Engineer: This site on the acyl-coenzyme A thioesterase THEM4, from Percomorphaceae, sets a strand edge that needs hydrogen bonds beside a helix with nonpolar surface to cover.

The target sequence is: MSMGGAIATMIDTVTGTHATFLSGPVMTANLNINYRRPIPLGSTVLLESSLEKKEGRKTFITCRVTSTDGSKLHTETSALFLSITASHLLGG

The starting minibinder, 63 residues long, is: MKKEEEEEIEIYFKDKGIKLRIMWNKEDKKKFKFYVTVDDEDNFSKIFEILLEALKRLKKKLA

This is the structural model for those sequences.
Amino acid sequence: MSMGGAIATMIDTVTGTHATFLSGPVMTANLNINYRRPIPLGSTVLLESSLEKKEGRKTFITCRVTSTDGSKLHTETSALFLSITASHLLGG
Amino acid sequence: MKKEEEEEIEIYFKDKGIKLRIMWNKEDKKKFKFYVTVDDEDNFSKIFEILLEALKRLKKKLA
Repeated sequence: MSMGGAIATMIDTVTGTHATFLSGPVMTANLNINYRRPIPLGSTVLLESSLEKKEGRKTFITCRVTSTDGSKLHTETSALFLSITASHLLGG
Repeated sequence: MKKEEEEEIEIYFKDKGIKLRIMWNKEDKKKFKFYVTVDDEDNFSKIFEILLEALKRLKKKLA
């Protein structure tokens, strides 16, 4: 897996996990990642996932990946998640 | 603040060399902080599994 692909997967999973907690089951509709700085192997990074807003079935999340002290910006992300309708889950 | 309102979990996957720490505020769940140590390119493929385990633990704490 490329480093860029691995980072995108990490961000999608982190932001998707956060969105699921906030809004229930969701699917990723859009993930827009701006890569600013490479992440060295062996480093620890901080991913700050923040709810931007919720509009109907849409949950908008931003995510910044930085060094742990916040001094180096590695990526910034805008993510859109769509709530999954559970109307067909009848075994409930 | 006068009280500690932050909670955290820490998961270490020794066979993968990955350490994950998740921090959040009990009263404000609009922001989550994930501290991820990236030790090995081969371990990037396991990040999804690690985050799913973290989600399970987080759901139990927030239930």

Analyst: Every binding effect here is a prediction drawn from modeled structures. The binder's third strand pairs with the target's backbone between Gly42 and Leu51, while its helix lies along the target from Met3 to Phe21.

Engineer: All edits are in the binder. True or false: with phenylalanine 34 to tryptophan, valine 38 to leucine, glutamate 41 to lysine and phenylalanine 44 to asparagine, it binds less well.

Analyst: False; it is predicted to bind about as well, so the starting design stays. Binder Trp34 adds a hydrogen bond to target Ser49 and Leu38 reaches target Met10, but binder positions 41 and 44 let go of target Leu41. Gains and losses may cancel.

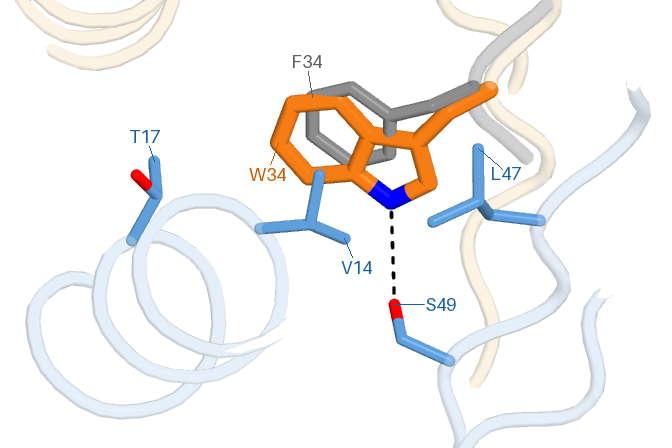
Phenylalanine 34 to tryptophan, old side chain gray and new orange, with target Val14, Thr17, Leu47 and Ser49 in blue. Dashes in these pictures mark polar contacts in a single prediction; the description keeps to bonds found in a majority of the models.

Engineer: Are lysine 30 to histidine, lysine 31 to alanine, phenylalanine 32 to serine and serine 45 to asparagine neutral together?

Analyst: No, they are predicted to be very detrimental. No reliable bound arrangement emerges. Removing the binder's Phe32 ring from target His18 and Phe21 is a possible cause, though unproven.

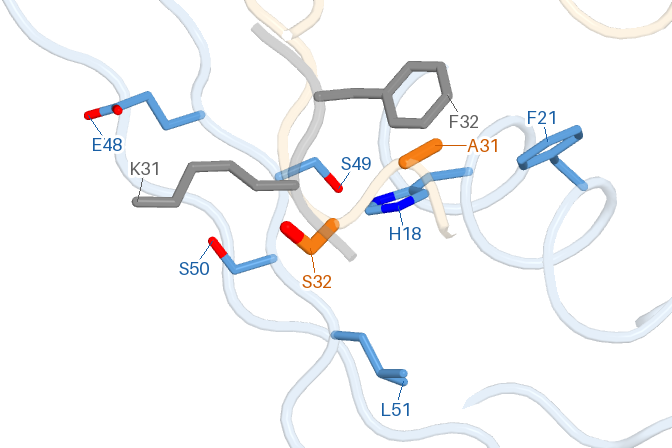
Phenylalanine 32 to serine and lysine 31 to alanine, overlaid on the earlier pose beside target His18, Phe21 and Glu48.

Engineer: In which direction do lysine 29 to glutamate, phenylalanine 32 to tyrosine, tyrosine 35 to arginine and valine 38 to isoleucine push binding?

Analyst: Far downward, in the prediction. Binder Lys29 and Phe32 originally touch target Phe21, and Tyr35 covers target Leu46 and Thr68. The variant cannot be placed with confidence, so no new contacts explain the drop.

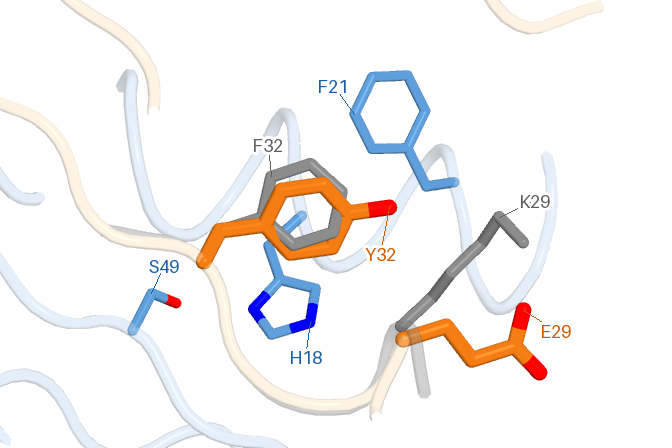
Phenylalanine 32 to tyrosine and lysine 29 to glutamate, with target His18, Phe21 and Ser49.

Engineer: Do lysine 29 to proline, lysine 31 to threonine, valine 36 to leucine and threonine 37 to aspartate reduce affinity?

Analyst: No, predicted affinity seems steady, and the starting design remains. Binder Thr31 hydrogen-bonds to target Ser50 and Leu36 reaches target Met10, perhaps offsetting the packing that positions 29 and 37 lose against target Phe21 and Thr44.

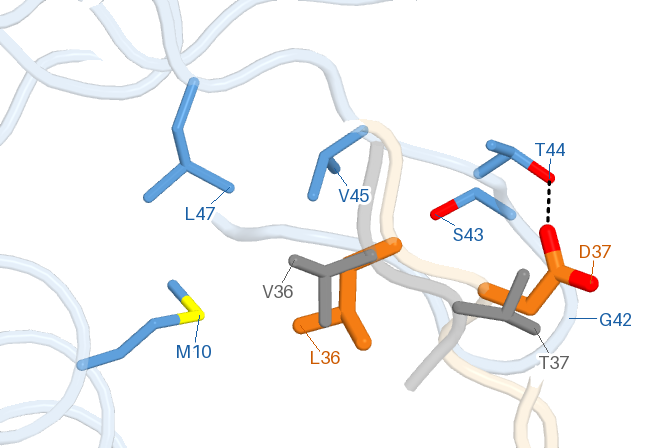
Valine 36 to leucine and threonine 37 to aspartate, with target Met10, Thr44 and Val45.

Engineer: True or false: tryptophan 24 to tyrosine with valine 38 to phenylalanine weakens binding.

Analyst: False; predicted binding improves, making this the best design so far. Where binder Val38 offers only backbone pairing, Phe38 nestles against target Met10, Ile39 and Val45 and extends the pairing to target Ser43. Binder Tyr24 has no lasting target contact, so filling that nonpolar patch is the likelier explanation.

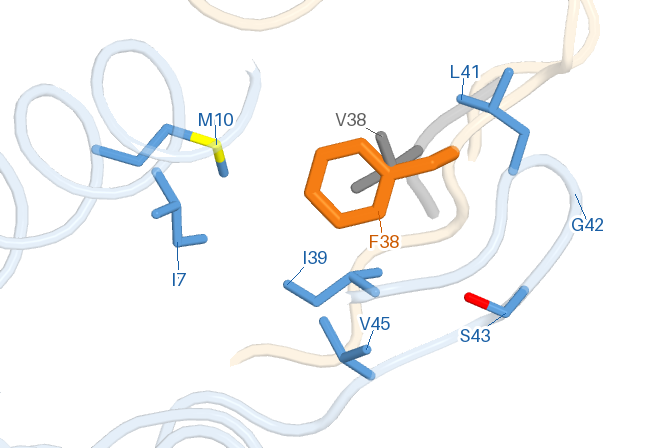
Valine 38 to phenylalanine, with target Met10, Ile39, Ser43 and Val45.

Engineer: Is it neutral to add phenylalanine 38 to leucine, phenylalanine 48 to tyrosine, leucine 52 to threonine and leucine 62 to phenylalanine?

Analyst: No, it is modeled as detrimental. Binder positions 38 and 62 keep their partners, but Tyr48 loses target Thr9, and Thr52 no longer grazes target Thr13. Added polarity may suit this helix face poorly.

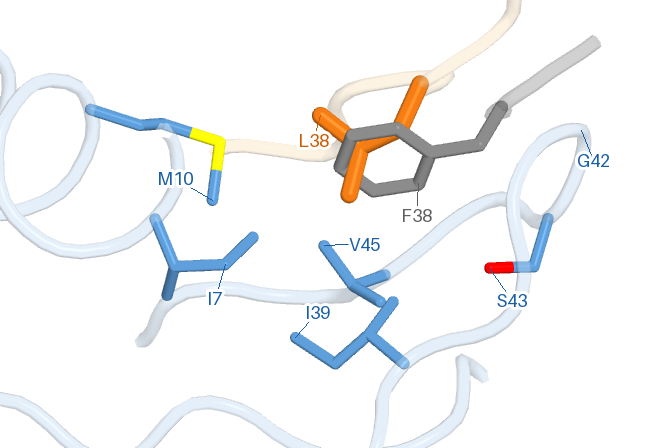
Phenylalanine 38 to leucine, with target Met10, Ile39 and Val45.

Engineer: Which way does binding go with lysine 30 to leucine, threonine 37 to serine, isoleucine 47 to phenylalanine and leucine 51 to glutamine?

Analyst: Sharply downward, as computed. Binder Gln51 gives up leucine's contacts with target Met10 and Val14, and Ser37 loses the hydrogen bond to target Thr44. A polar amide is probably a poor cover for that greasy stretch of helix.

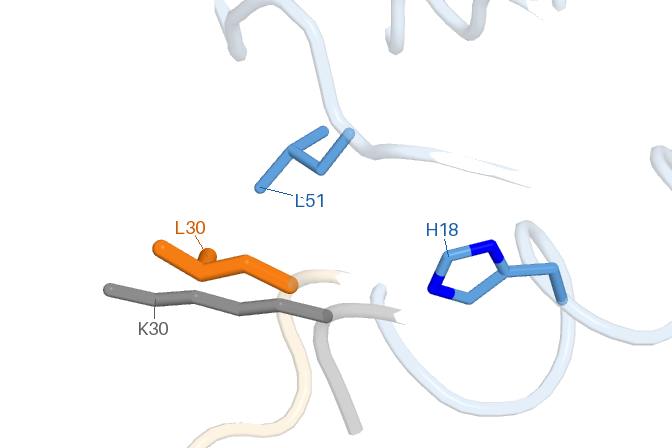
Lysine 30 to leucine, with target His18 and Leu51.

Engineer: Do lysine 30 to glycine and phenylalanine 34 to alanine lower affinity?

Analyst: Yes, predicted affinity seems to decrease. Both positions keep their backbone hydrogen bonds, but binder Ala34 appears too short to reach target Val14. The salt bridge from binder Lys31 to target Glu48 also disappears.

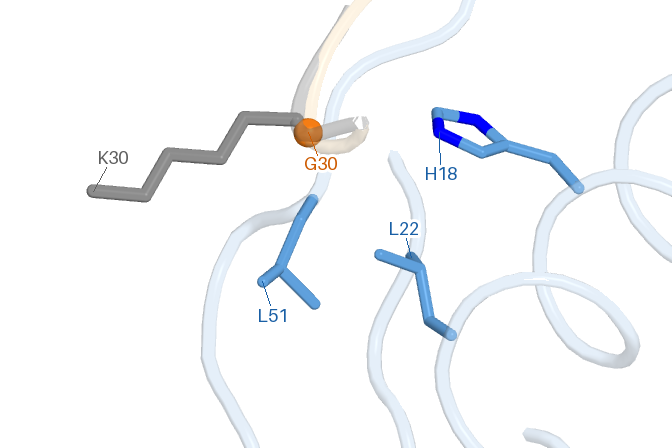
Lysine 30 to glycine, with target His18, Leu22 and Leu51.

Engineer: True or false: lysine 31 to histidine, leucine 55 to histidine and leucine 62 to methionine leave a weaker binder.

Analyst: True, it is expected to bind less well. Binder His31 touches target Ser50 in place of lysine's salt bridge to Glu48, and binder His55 shifts from target Thr13 toward Thr20. Either could contribute, while binder Met62 still meets target Phe21.

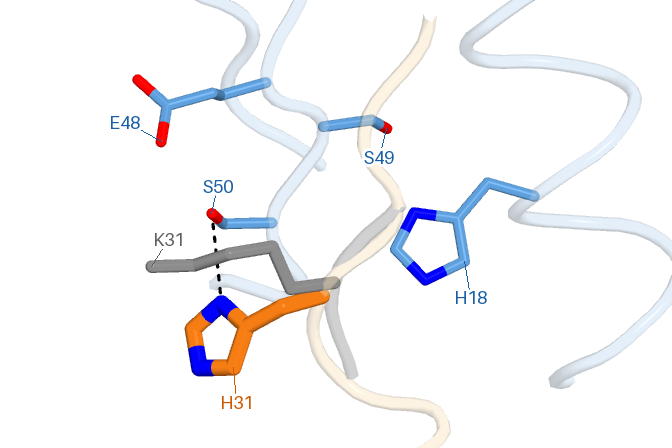
Lysine 31 to histidine, with target Glu48 and Ser50.

Engineer: Is tyrosine 35 to tryptophan with leucine 51 to asparagine a neutral change?

Analyst: No, the predicted harm is large. Binder Trp35 keeps target Leu46 but loses Thr68. Binder Asn51 loses target Val14, as glutamine does, again suggesting that this position needs a nonpolar side chain.

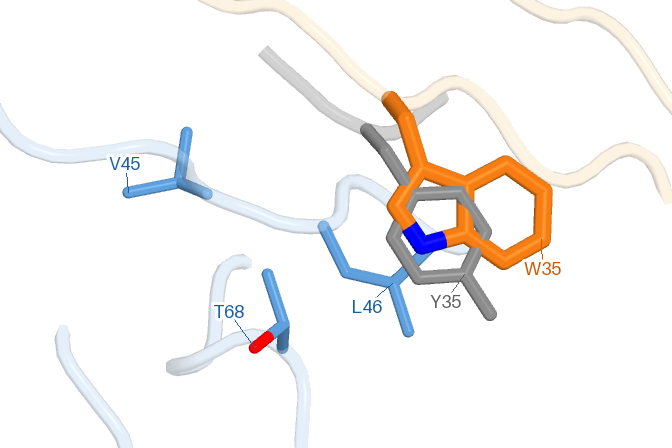
Tyrosine 35 to tryptophan, with target Leu46 and Thr68.

Engineer: Where do lysine 31 to valine, phenylalanine 32 to methionine and phenylalanine 34 to valine move binding?

Analyst: Upward in the prediction, so this becomes the best design so far. Binder Met32 retains target His18 and Phe21, Val34 retains target Val14, and Val31 touches target Glu48 without a salt bridge. Those contacts don't explain the gain, though valine's preference for strands may help.

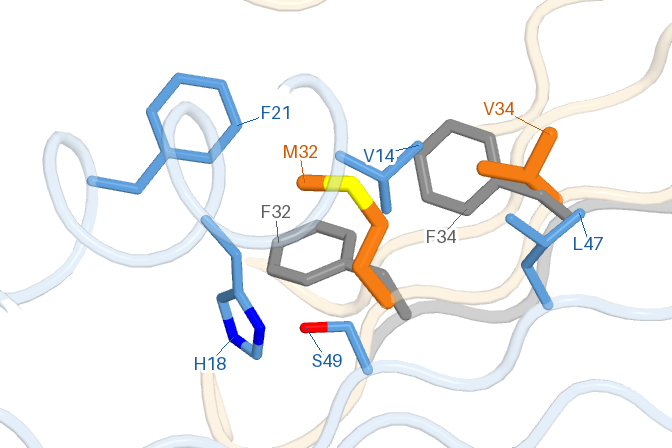
Phenylalanine 32 to methionine and phenylalanine 34 to valine, with target Val14, His18 and Phe21.

Engineer: Do valine 31 to asparagine and methionine 32 to tryptophan cost affinity?

Analyst: Yes, modeled affinity seems to fall. Binder Asn31 trades packing against target Glu48 for a hydrogen bond to Ser50, and binder Trp32 adds target Thr17. The bulky ring or asparagine's weak strand preference may outweigh those additions.

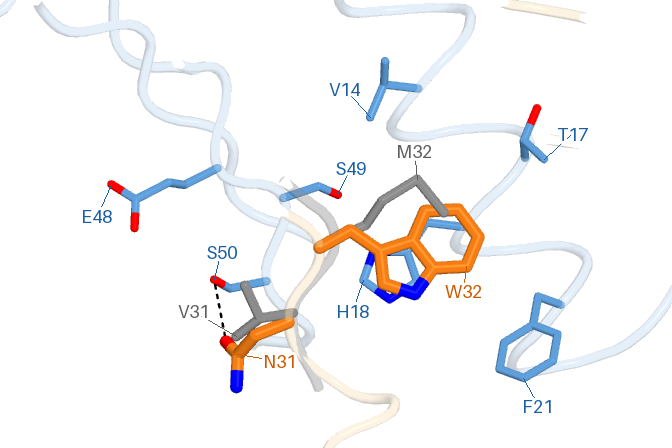
Methionine 32 to tryptophan and valine 31 to asparagine, with target Thr17, His18, Phe21 and Ser50.

Engineer: True or false: binding suffers with lysine 30 to glycine, phenylalanine 38 to isoleucine, phenylalanine 44 to leucine and serine 45 to aspartate.

Analyst: False; this variant is predicted to bind better, and all four edits carry forward. Binder Gly30 and Ile38 preserve the backbone pairing, and Ile38 and Leu44 both stay against target Met3. They touch less of the target than the rings they replace, so the contacts leave the gain unexplained.

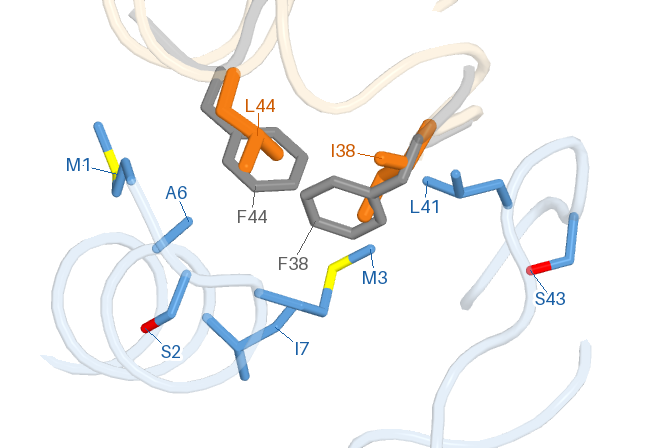
Phenylalanine 38 to isoleucine and phenylalanine 44 to leucine, with target Met1, Met3 and Ala6.

Engineer: Are tyrosine 24 to phenylalanine, valine 31 to glutamate, aspartate 39 to proline and lysine 59 to valine neutral for binding?

Analyst: No, the computed effect is detrimental. Binder positions 24 and 59 still touch target Phe21, but Glu31 puts a negative charge beside target Glu48, where valine simply packs. Repulsion is a plausible cause.

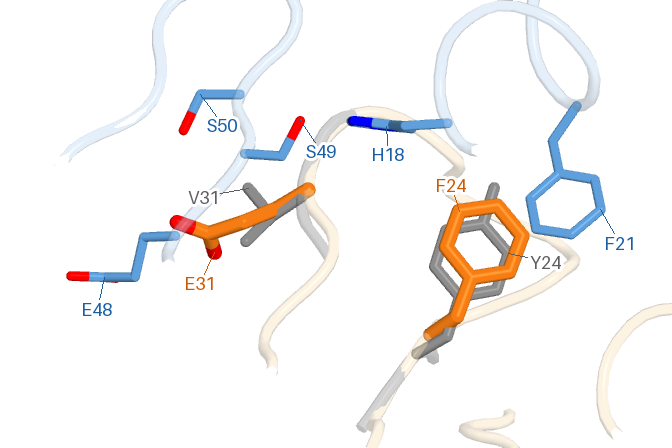
Valine 31 to glutamate and tyrosine 24 to phenylalanine, with target Phe21 and Glu48.

Engineer: In which direction do methionine 32 to leucine, lysine 33 to arginine, valine 34 to alanine and aspartate 39 to proline push binding?

Analyst: Downward, as modeled. Binder Leu32 keeps methionine's partners and Arg33 gains a salt bridge to target Glu48, but Ala34 again loses target Val14. The new charge pair may not repay the missing nonpolar contact.

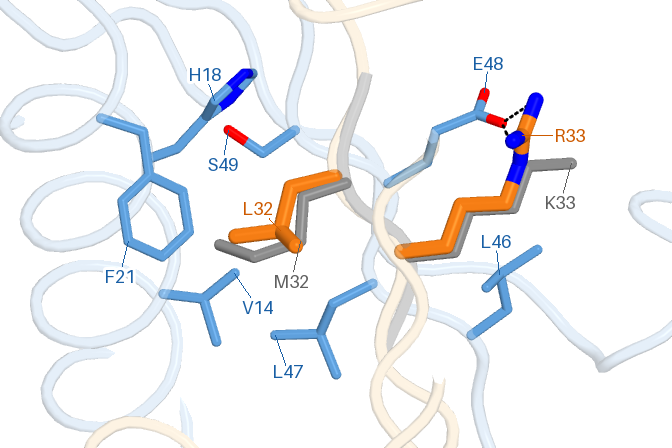
Methionine 32 to leucine and lysine 33 to arginine, with target Val14, His18, Leu46 and Glu48.

Engineer: Do valine 34 to isoleucine, isoleucine 38 to valine, aspartate 39 to asparagine and leucine 51 to alanine reduce affinity?

Analyst: Yes, predicted affinity seems to drop steeply. Binder Val38 loses target Met3 and the backbone bond to Gly42, while binder Ala51 falls short of target Val14. Position 51 probably needs length as well as nonpolar character.

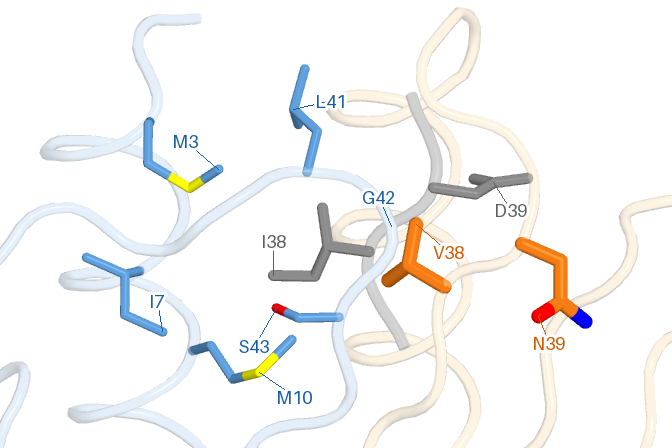
Isoleucine 38 to valine and aspartate 39 to asparagine, with target Met3, Gly42 and Ser43.

Engineer: True or false: with aspartate 40 to serine, phenylalanine 48 to isoleucine, leucine 62 to valine and alanine 63 to asparagine, the binder trails the best design so far.

Analyst: False; predicted binding improves, and these edits are kept. Binder Ile48 holds target Thr9 and Met10 and adds Met1 and Ala6, while binder Leu52 takes over target Thr13. The other edited positions keep their contacts or lack of them, so this repacking may be responsible.

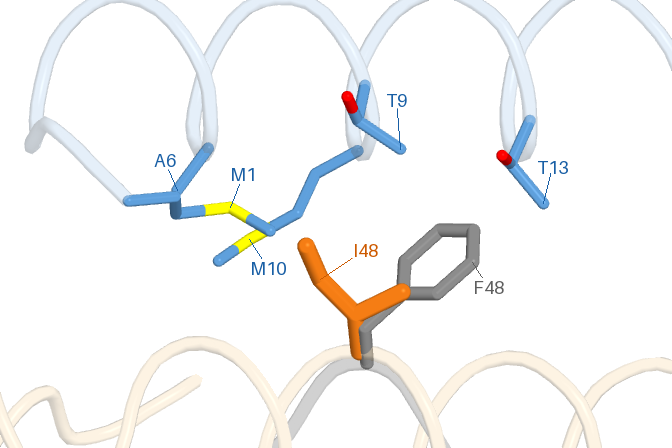
Phenylalanine 48 to isoleucine, with target Met1, Ala6, Thr9, Met10 and Thr13.

Engineer: Is it neutral to combine valine 36 to serine, glutamate 41 to aspartate, aspartate 45 to asparagine and leucine 58 to glutamate?

Analyst: No, it is predicted to be strongly detrimental. Binder Ser36 keeps its backbone bond, but Asp41 leaves target Leu41 for Met1, and binder Glu58 sets a charge against target Phe21. Binder Ile48 also loses most of its packing, suggesting that the polar edits unsettle the helix contact.

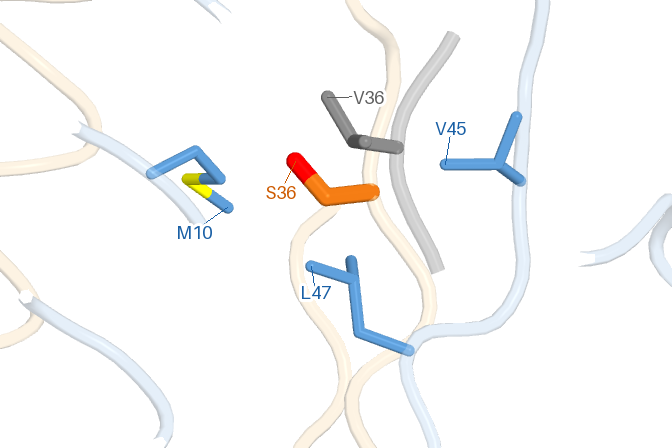
Valine 36 to serine, with target Met10, Val45 and Leu47.

Engineer: Which design is best overall?

Analyst: The variant that introduces binder Ile48, which has a confidently modeled interface and is predicted to bind far better than the start.

Its sequence is: MKKEEEEEIEIYFKDKGIKLRIMYNKEDKGVMKVYVTIDSEDNLDKIIEILLEALKRLKKKVN

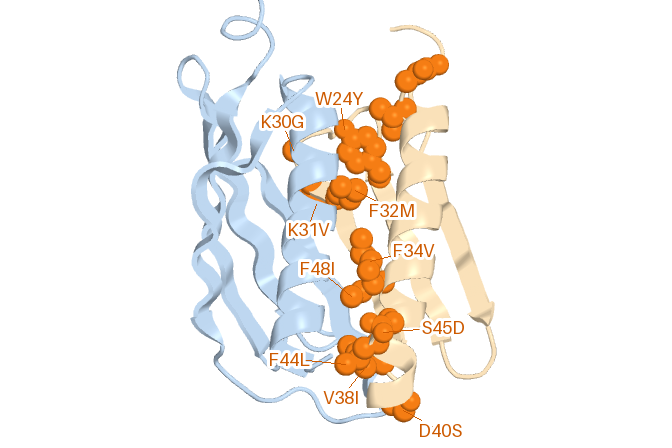
The final complex, target pale blue and binder pale orange, with side chains that differ from the start as orange spheres.

Engineer: What does this target want from a binder?

Analyst: The predictions favor backbone pairing through binder positions 30, 32, 34, 36 and 38, backed by moderately sized nonpolar side chains: Met32 against target His18 and Phe21, Val34 against target Val14, and Ile38 against target Met3. Between them, binder Tyr35 covers target Leu46 and Thr37 hydrogen-bonds to target Thr44.

On the binder's helix, they favor Leu44 and Ile48 near target Ala6, Leu51 across target Met10 and Val14, and Leu58 and Val62 against target Phe21.

Because the edits come in groups, single-position lessons are inferences. Still, the predictions argue against polar or tiny side chains at binder position 51, alanine at 34, and negative charge facing target Glu48 or Phe21.